Engineer: How does a nanobody grip a site where greasy side chains lie among charges and exposed backbone? The target is large ribosomal subunit protein bL9, from the Patescibacteria group.

Target: MQILLLEDVKGLGRRGEVKNASNGYARNYLIPKGLAKAATRKESQSVEKQTQEKSAKDTELRKTLEDLRKRTEENPVPVLIEVGKRGEIFHSVKASDIQEAFKLYDPTIAGQGEVEIKKPIKGMGRHTISLNLGGGVRDTFTIEIKPLSI

Starting nanobody: QVQLVESGGGLVQAGDSLRLSCAASGRRRFVFIVAWFRQAPGKEREFVAAINLFYGTTYYADSVRGRFTISKDNAKNTVNLRMNSLKSEDTAIYYCAAGPSFKEGREPDPGEYDYWGQGTQVTVSS

In silico complex, binder last:
């Protein structure tokens, strides 16, 4: 029978999902325990539509991230840092610095995700940066670190 | 805040050369494009030349192409405008402008620049 989950259930699904469960499992365990209710046809159709919309959205986001990765491999996100007269690096590049640079490069995608790095970067040149949009949608983009020219 | 200071203006004869310099101070990490604009008395401010500091791409107005050269000086951390074969119509106040744009392939509009210098007068007598 089709059931609407009222709570998360390991091995079955998350709250708000419509699932098929055996009649015995639903009637003798899930429903009496308050973990599910029998789904109406309207509830089954509404949740199925929401699931399809989410899946399509995730596919679109992954495509957008793939395009970003390829675009930044050709034209990296520029990051400028101060150097001394002999080329000394005084300040590392932090995640917040990369987030600001990314926002200037692509404000739309930058507003949807978080830049992730393990530690601040002190190296010049190209670096691959992780971008996390949440919900398992992740990819990378390329930055290029150069000295300030002005 | 970014502060821009122009230098190198003055009075010259037609046919002479002049070099303008623009120096920046303050929060310079997001200054990716620097441009020169000029304004003659009674006229609107017009684009002269720009340089993208990250990619090195340069842009010139048609009226100055071949006569003016914009470049960066990494040793002095300045953007320079070398003006050769000066004409009386080049007489104007020259402004340095800077901003965060890093789009390739088009001249930036004045509204795309967040920071402006006070200007330096260039006068070309005939």
């Amino acid at each position: 029978m089709q059931i609407l989950l009222l709570e998360d259930v390991k091995g079955l699904g998350r709250r708000g999902e419509v699932k098929n469960a055996s009649n015995g499992y639903a009637r003798n365990y899930l429903i009496p325990k308050g973990l599910a209710k029998a789904a109406t046809r309207k509830e089954s159709q509404s949740v199925e539509k929401q699931t399809q919309e989410k899946s399509a959205k995730d596919t679109e986001l992954r495509k957008t991230l793939e395009d970003l990765r390829k675009r930044t491999e050709e034209n990296p996100v520029p990051v400028l840092i101060e150097v001394g007269k002999r080329g000394e690096i005084f300040h590392s590049v932090k995640a917040s610095d990369i987030q600001e640079a990314f926002k200037l490069y692509d404000p739309t995608i930058a507003g949807q995700g978080e830049v992730e790095i393990k530690k601040p970067i002190k190296g010049m040149g190209r670096h691959t940066i992780s971008l996390n949009l949440g919900g398992g949608v992740r990819d990378t983009f390329t930055i290029e670190i150069k000295p300030l020219s002005i | 805040q970014v502060q821009l200071v122009e230098s190198g203006g003055g009075l010259v004869q037609a046919g002479d050369s002049l070099r303008l310099s623009c120096a920046a101070s303050g929060r310079r990490r997001f200054v990716f494009i620097v441009a020169w604009f000029r304004q003659a008395p009674g006229k609107e401010r017009e684009f002269v030349a720009a340089i993208n500091l990250f990619y090195g791409t340069t842009y010139y107005a048609d009226s100055v192409r071949g006569r003016f050269t914009i470049s960066k000086d990494n040793a002095k951390n300045t953007v320079n405008l070398r003006m050769n074969s000066l004409k009386s119509e080049d007489t104007a106040i020259y402004y340095c402008a800077a901003g965060p744009s890093f789009k390739e392939g088009r001249e930036p509009d004045p509204g795309e620049y967040d920071y402006w210098g006070q200007g330096t007068q260039v006068t070309v007598s005939s």

Analyst: Its loops must suit a surface of strands, helix and chain end. Every structure and every verdict on binding here is computed, not measured. Numbering is sequential along each chain, with no antibody scheme.

Engineer: What about F30I with P100R?

Analyst: Binder Phe30 in CDR1 touches target Glu100, Ala101 and Leu104, and Pro100 in CDR3 also meets Leu104. The mutant underperforms in silico. No reliable pose emerges, and neither edit can be singled out.

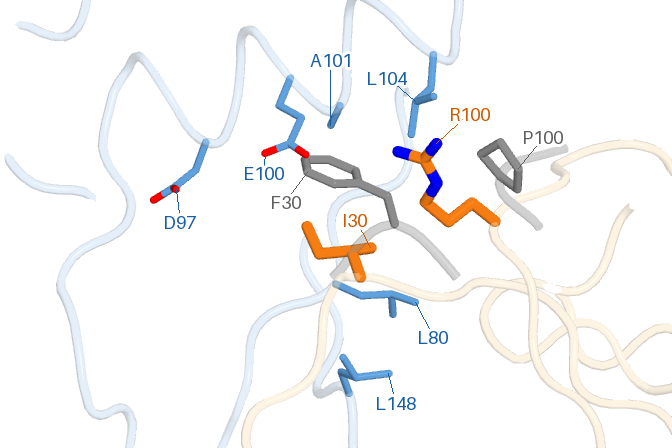
F30I and P100R near target Glu100, Ala101 and Leu104, with old side chains gray, new ones orange and target residues blue. Each close-up shows one of several predicted models, with close polar atoms joined by dashes; the description keeps to bonds found in a majority of the models.

Engineer: And F54R with P100W?

Analyst: Besides Pro100, this replaces CDR2's Phe54, which lies against target Pro78, Leu80, Glu144 and Lys146. The modelled interface deteriorates sharply. The pose is uncertain, but arginine may suit that partly greasy patch poorly.

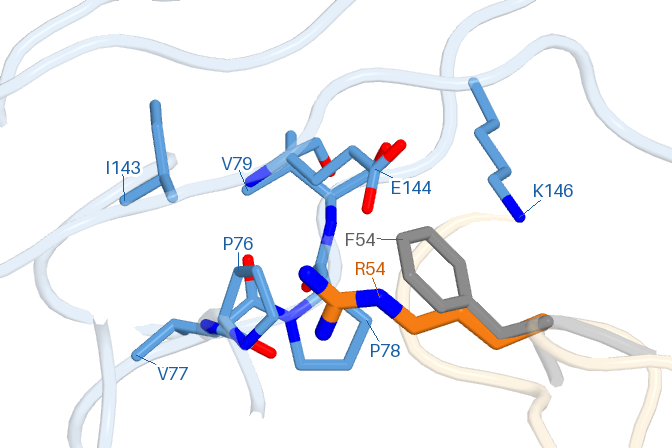
F54R laid onto the earlier pose, near target Pro78, Glu144 and Lys146.

Engineer: Suppose F30I and P100R come with P108S and D114N?

Analyst: The first pair again replaces contacts with the target helix, while CDR3's Pro108 and Asp114 have no steady partner. This is expected to be a much weaker binder. Without a trustworthy pose, the cause stays open.

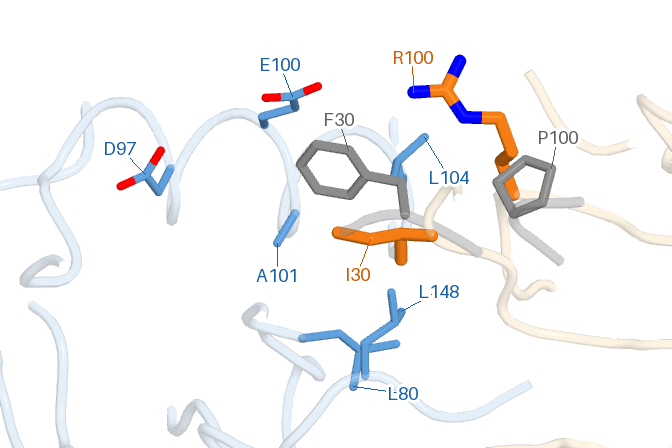
F30I and P100R near target Glu100, Ala101 and Leu104.

Engineer: How about R29S with Y55R?

Analyst: Binder Arg29 forms a salt bridge with target Asp97 and a hydrogen bond to Leu80's backbone. Binder Tyr55 bonds to target Pro76's backbone. The mutant underperforms badly in silico and cannot be placed reliably.

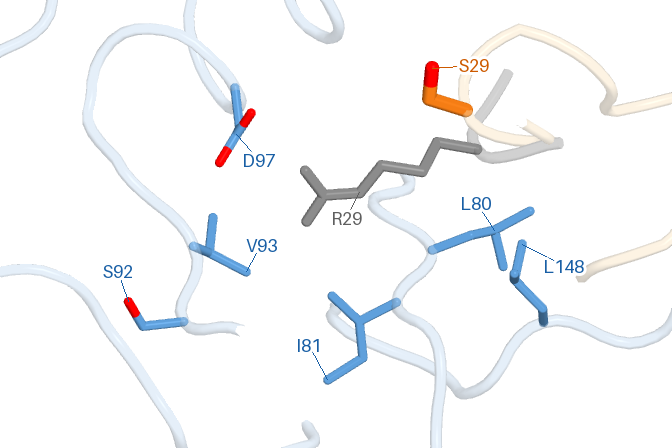
R29S laid onto the earlier pose, near target Leu80 and Asp97.

Engineer: And R29S alone?

Analyst: It removes the same links to target Asp97 and Leu80. The modelled interface improves greatly, making this the current lead. Ser29 only grazes target Glu82, while binder Phe30 gains target Asp97 and binder Asn77 gains Ser149. A smaller residue may let the loop settle. Y55R now looks responsible for the previous loss, though probably not through Tyr55's hydrogen bond, which disappears here too.

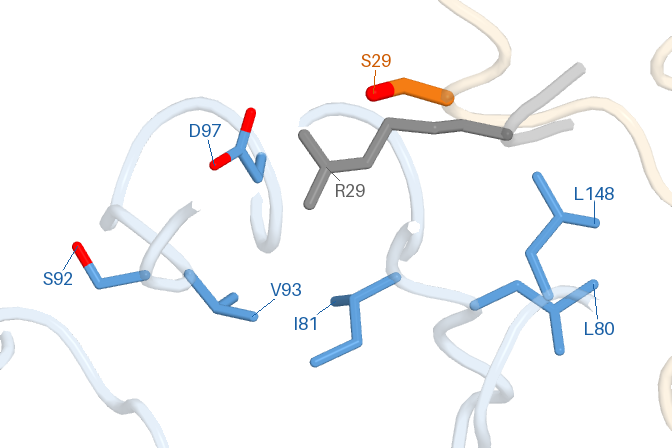
R29S near target Leu80, Ile81 and Asp97.

Engineer: What do F32Y and D109N do?

Analyst: CDR1's Phe32 rests on target Pro78 and Leu80; binder Asp109 has no lasting contact. The mutant is expected to be a stronger binder and becomes the current lead. Tyr32 keeps those contacts, reaches Leu104 and hydrogen-bonds to the backbone of Pro78 and Leu80, although binder Phe30 loses Asp97 and Ala101. Asn109 stays unengaged. The hydroxyl plausibly helps by satisfying a strand's exposed polar groups, but its effect is not isolated.

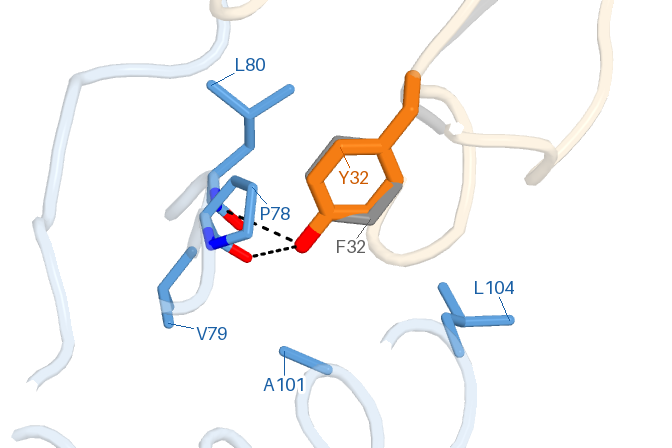
F32Y near target Pro78, Leu80 and Leu104.

Engineer: What of R28L with F54L?

Analyst: CDR1's Arg28 salt-bridges target Glu82, touches Leu148 and Ile150, and bonds to Ile150's backbone. Binder Phe54 spans target Pro78 to Lys146. The modelled interface deteriorates markedly. The pose shifts, Leu28 lacks the salt bridge and Ile150 bond, and Leu54 retains only Pro78 and Leu80. Binder Tyr32 also loses Pro78. Either edit could be costly.

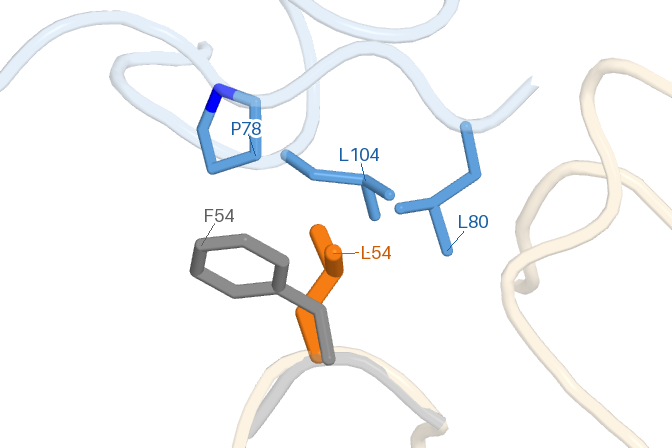
F54L near target Pro78, Leu80 and Leu104, with the old binder laid onto the new pose.

Engineer: And R28Y by itself?

Analyst: This replaces the arginine linking target Glu82 and Ile150. A much weaker binder is expected. Tyr28 still touches Leu148 and bonds to Glu82 through its own backbone, but the salt bridge and Ile150 contacts vanish. Arginine's charge and reach apparently both matter.

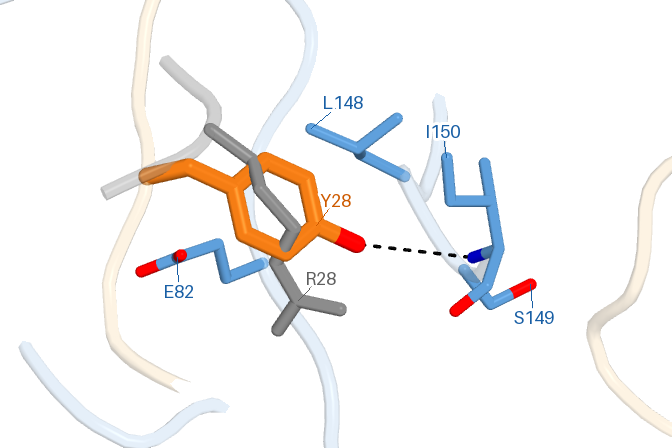
R28Y near target Glu82, Leu148 and Ile150.

Engineer: How do F30G, F102Y, P108Y and P110E fare together?

Analyst: In the current lead, Phe30 touches target Glu100, CDR3's Phe102 touches target Pro78, and both replaced prolines are unengaged. The mutant outperforms it in silico, and all four edits carry forward. Tyr102 contacts target Pro78, Leu104 and Tyr105 and bonds to Tyr105's backbone; the other new residues make no steady contact. Another hydroxyl meeting backbone is a plausible explanation, though the credit cannot be divided.

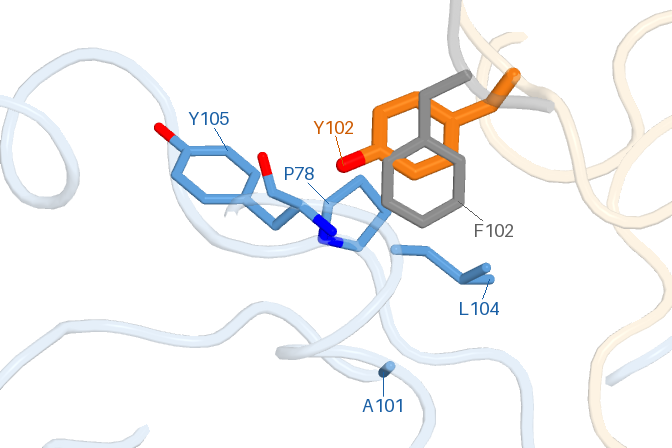
F102Y near target Pro78, Leu104 and Tyr105.

Engineer: What happens with Y32K and F54I?

Analyst: Binder Tyr32 covers target Pro78 through Leu80 plus Leu104, and Phe54 adjoins it on Pro78 and Leu80. The modelled interface deteriorates severely. No dependable pose remains, perhaps because both rings leave the same greasy patch.

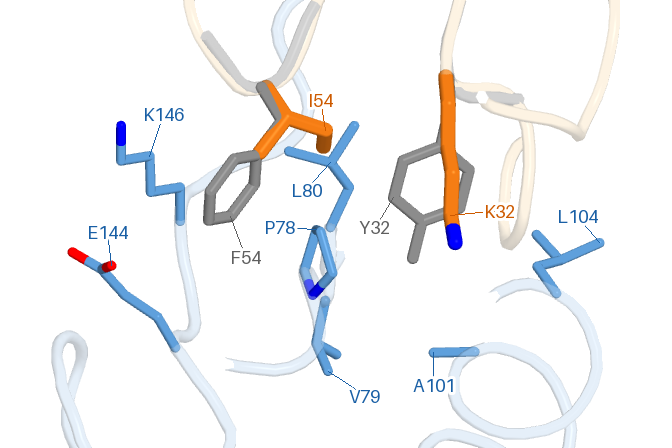
F54I and Y32K laid onto the earlier pose, near target Pro78, Leu80 and Lys146.

Engineer: And R27Y with G30N?

Analyst: In CDR1, Arg27 just brushes target Glu82, and Gly30 has no steady partner. The mutant underperforms in silico. Tyr27 skims target Glu82 and Asp97, Asn30 skims Glu100, and binder Arg28 loses its backbone bond to Glu82. The edits may unsettle the loop for little return.

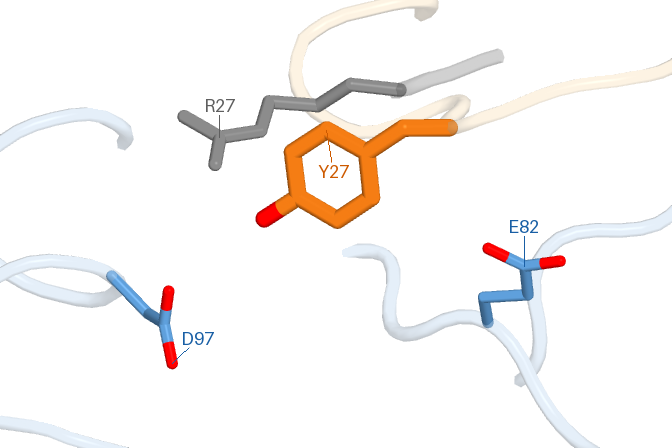
R27Y near target Glu82 and Asp97.

Engineer: What does L53I do?

Analyst: CDR2's Leu53 sits against Ile150, the last residue of the target sequence. The result is expected to be a far weaker binder. Ile53 meets target Leu80 instead. Both side chains are equally sized and greasy, so shape seems to matter.

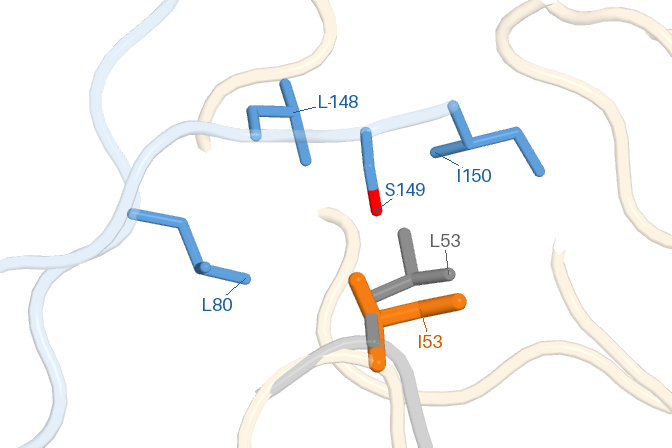
L53I near target Leu80 and Ile150.

Engineer: And L53W with F54D?

Analyst: These replace the binder's leucine on target Ile150 and its ring beside Pro78, Leu80 and Glu144. The mutant underperforms heavily in silico. Its placement is uncertain, but tryptophan could crowd the site, and aspartate would bring charge near greasy residues and another acid.

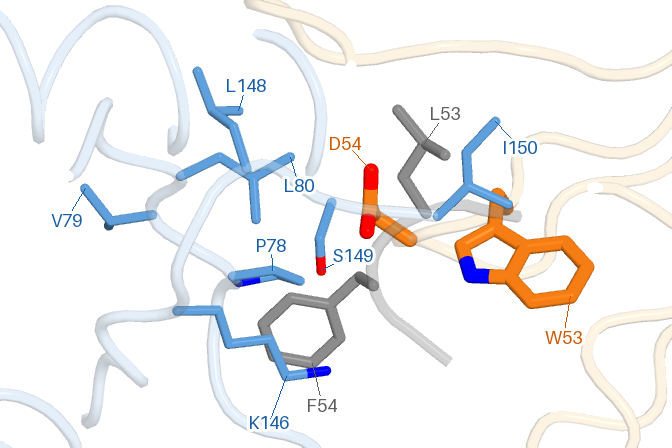
F54D and L53W near target Leu80, Lys146 and Ile150.

Engineer: How does P100T compare?

Analyst: Binder Pro100 touches only target Leu104. The modelled interface deteriorates substantially. Thr100 holds no contact and the pose moves, with binder Tyr55 and Tyr102 losing target Pro78, and Tyr32 losing target Val79. Proline's rigidity may organize CDR3, which would also fit the mutants carrying arginine or tryptophan here.

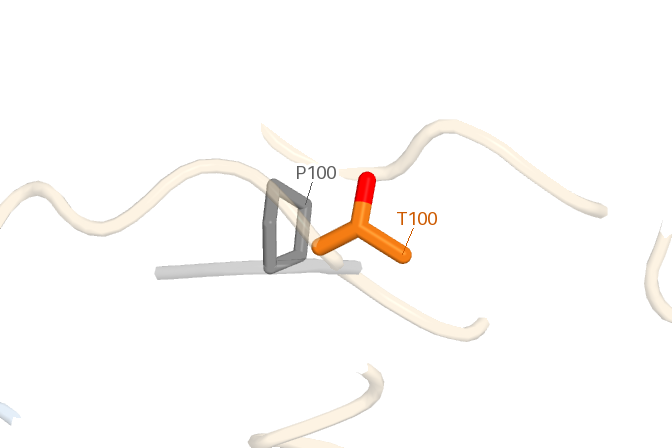
P100T, with the old binder laid onto the new pose and no target residue close enough to draw.

Engineer: And V34A with Y102F?

Analyst: Binder Val34 touches target Ile150, while Tyr102 lies against Pro78, Leu104 and Tyr105 and bonds to Tyr105's backbone. This is expected to be a weaker binder. Ala34 scarcely reaches Ile150, binder Leu53 loses it, and Phe102 has no steady contact. Either the smaller side chain or the missing hydroxyl could be responsible.

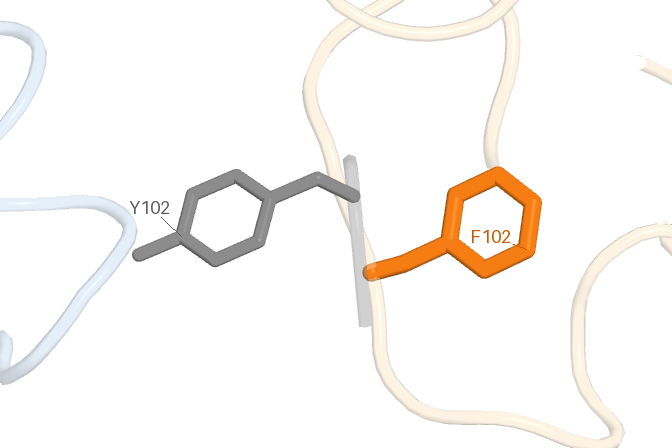
Y102F, with the old binder laid onto the new pose and no target residue close enough to draw.

Engineer: Which design is best overall?

Analyst: The one carrying R29S, F30G, F32Y, F102Y, P108Y, D109N and P110E. It far outperforms the start in silico, with a confidently modelled interface.

Final nanobody: QVQLVESGGGLVQAGDSLRLSCAASGRRSGVYIVAWFRQAPGKEREFVAAINLFYGTTYYADSVRGRFTISKDNAKNTVNLRMNSLKSEDTAIYYCAAGPSYKEGREYNEGEYDYWGQGTQVTVSS

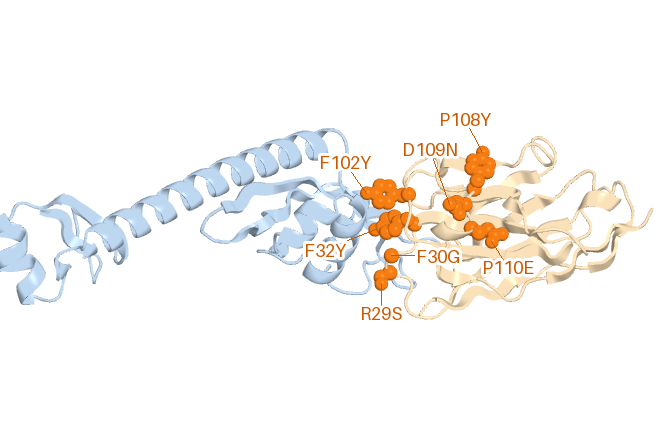
The final complex, with target pale blue, binder pale orange and side chains that differ from the start as orange spheres.

Engineer: So what does this target want?

Analyst: The predictions favor aromatic rings at binder positions 32, 54, 55 and 102 around target Pro78, with tyrosines at 32 and 102 also bonding to backbone. They favor enclosing target Ile150 with binder Ala24, Val34, Leu53, Asn77 and Val79, while Arg28 links it to target Glu82. Keep binder Pro100 against target Leu104, and a small serine at 29, even at the cost of a salt bridge. Avoid reshaping Leu53 or replacing Arg28 or Pro100. Charged or aliphatic replacements for the rings also look unfavorable, though those appear only alongside other edits.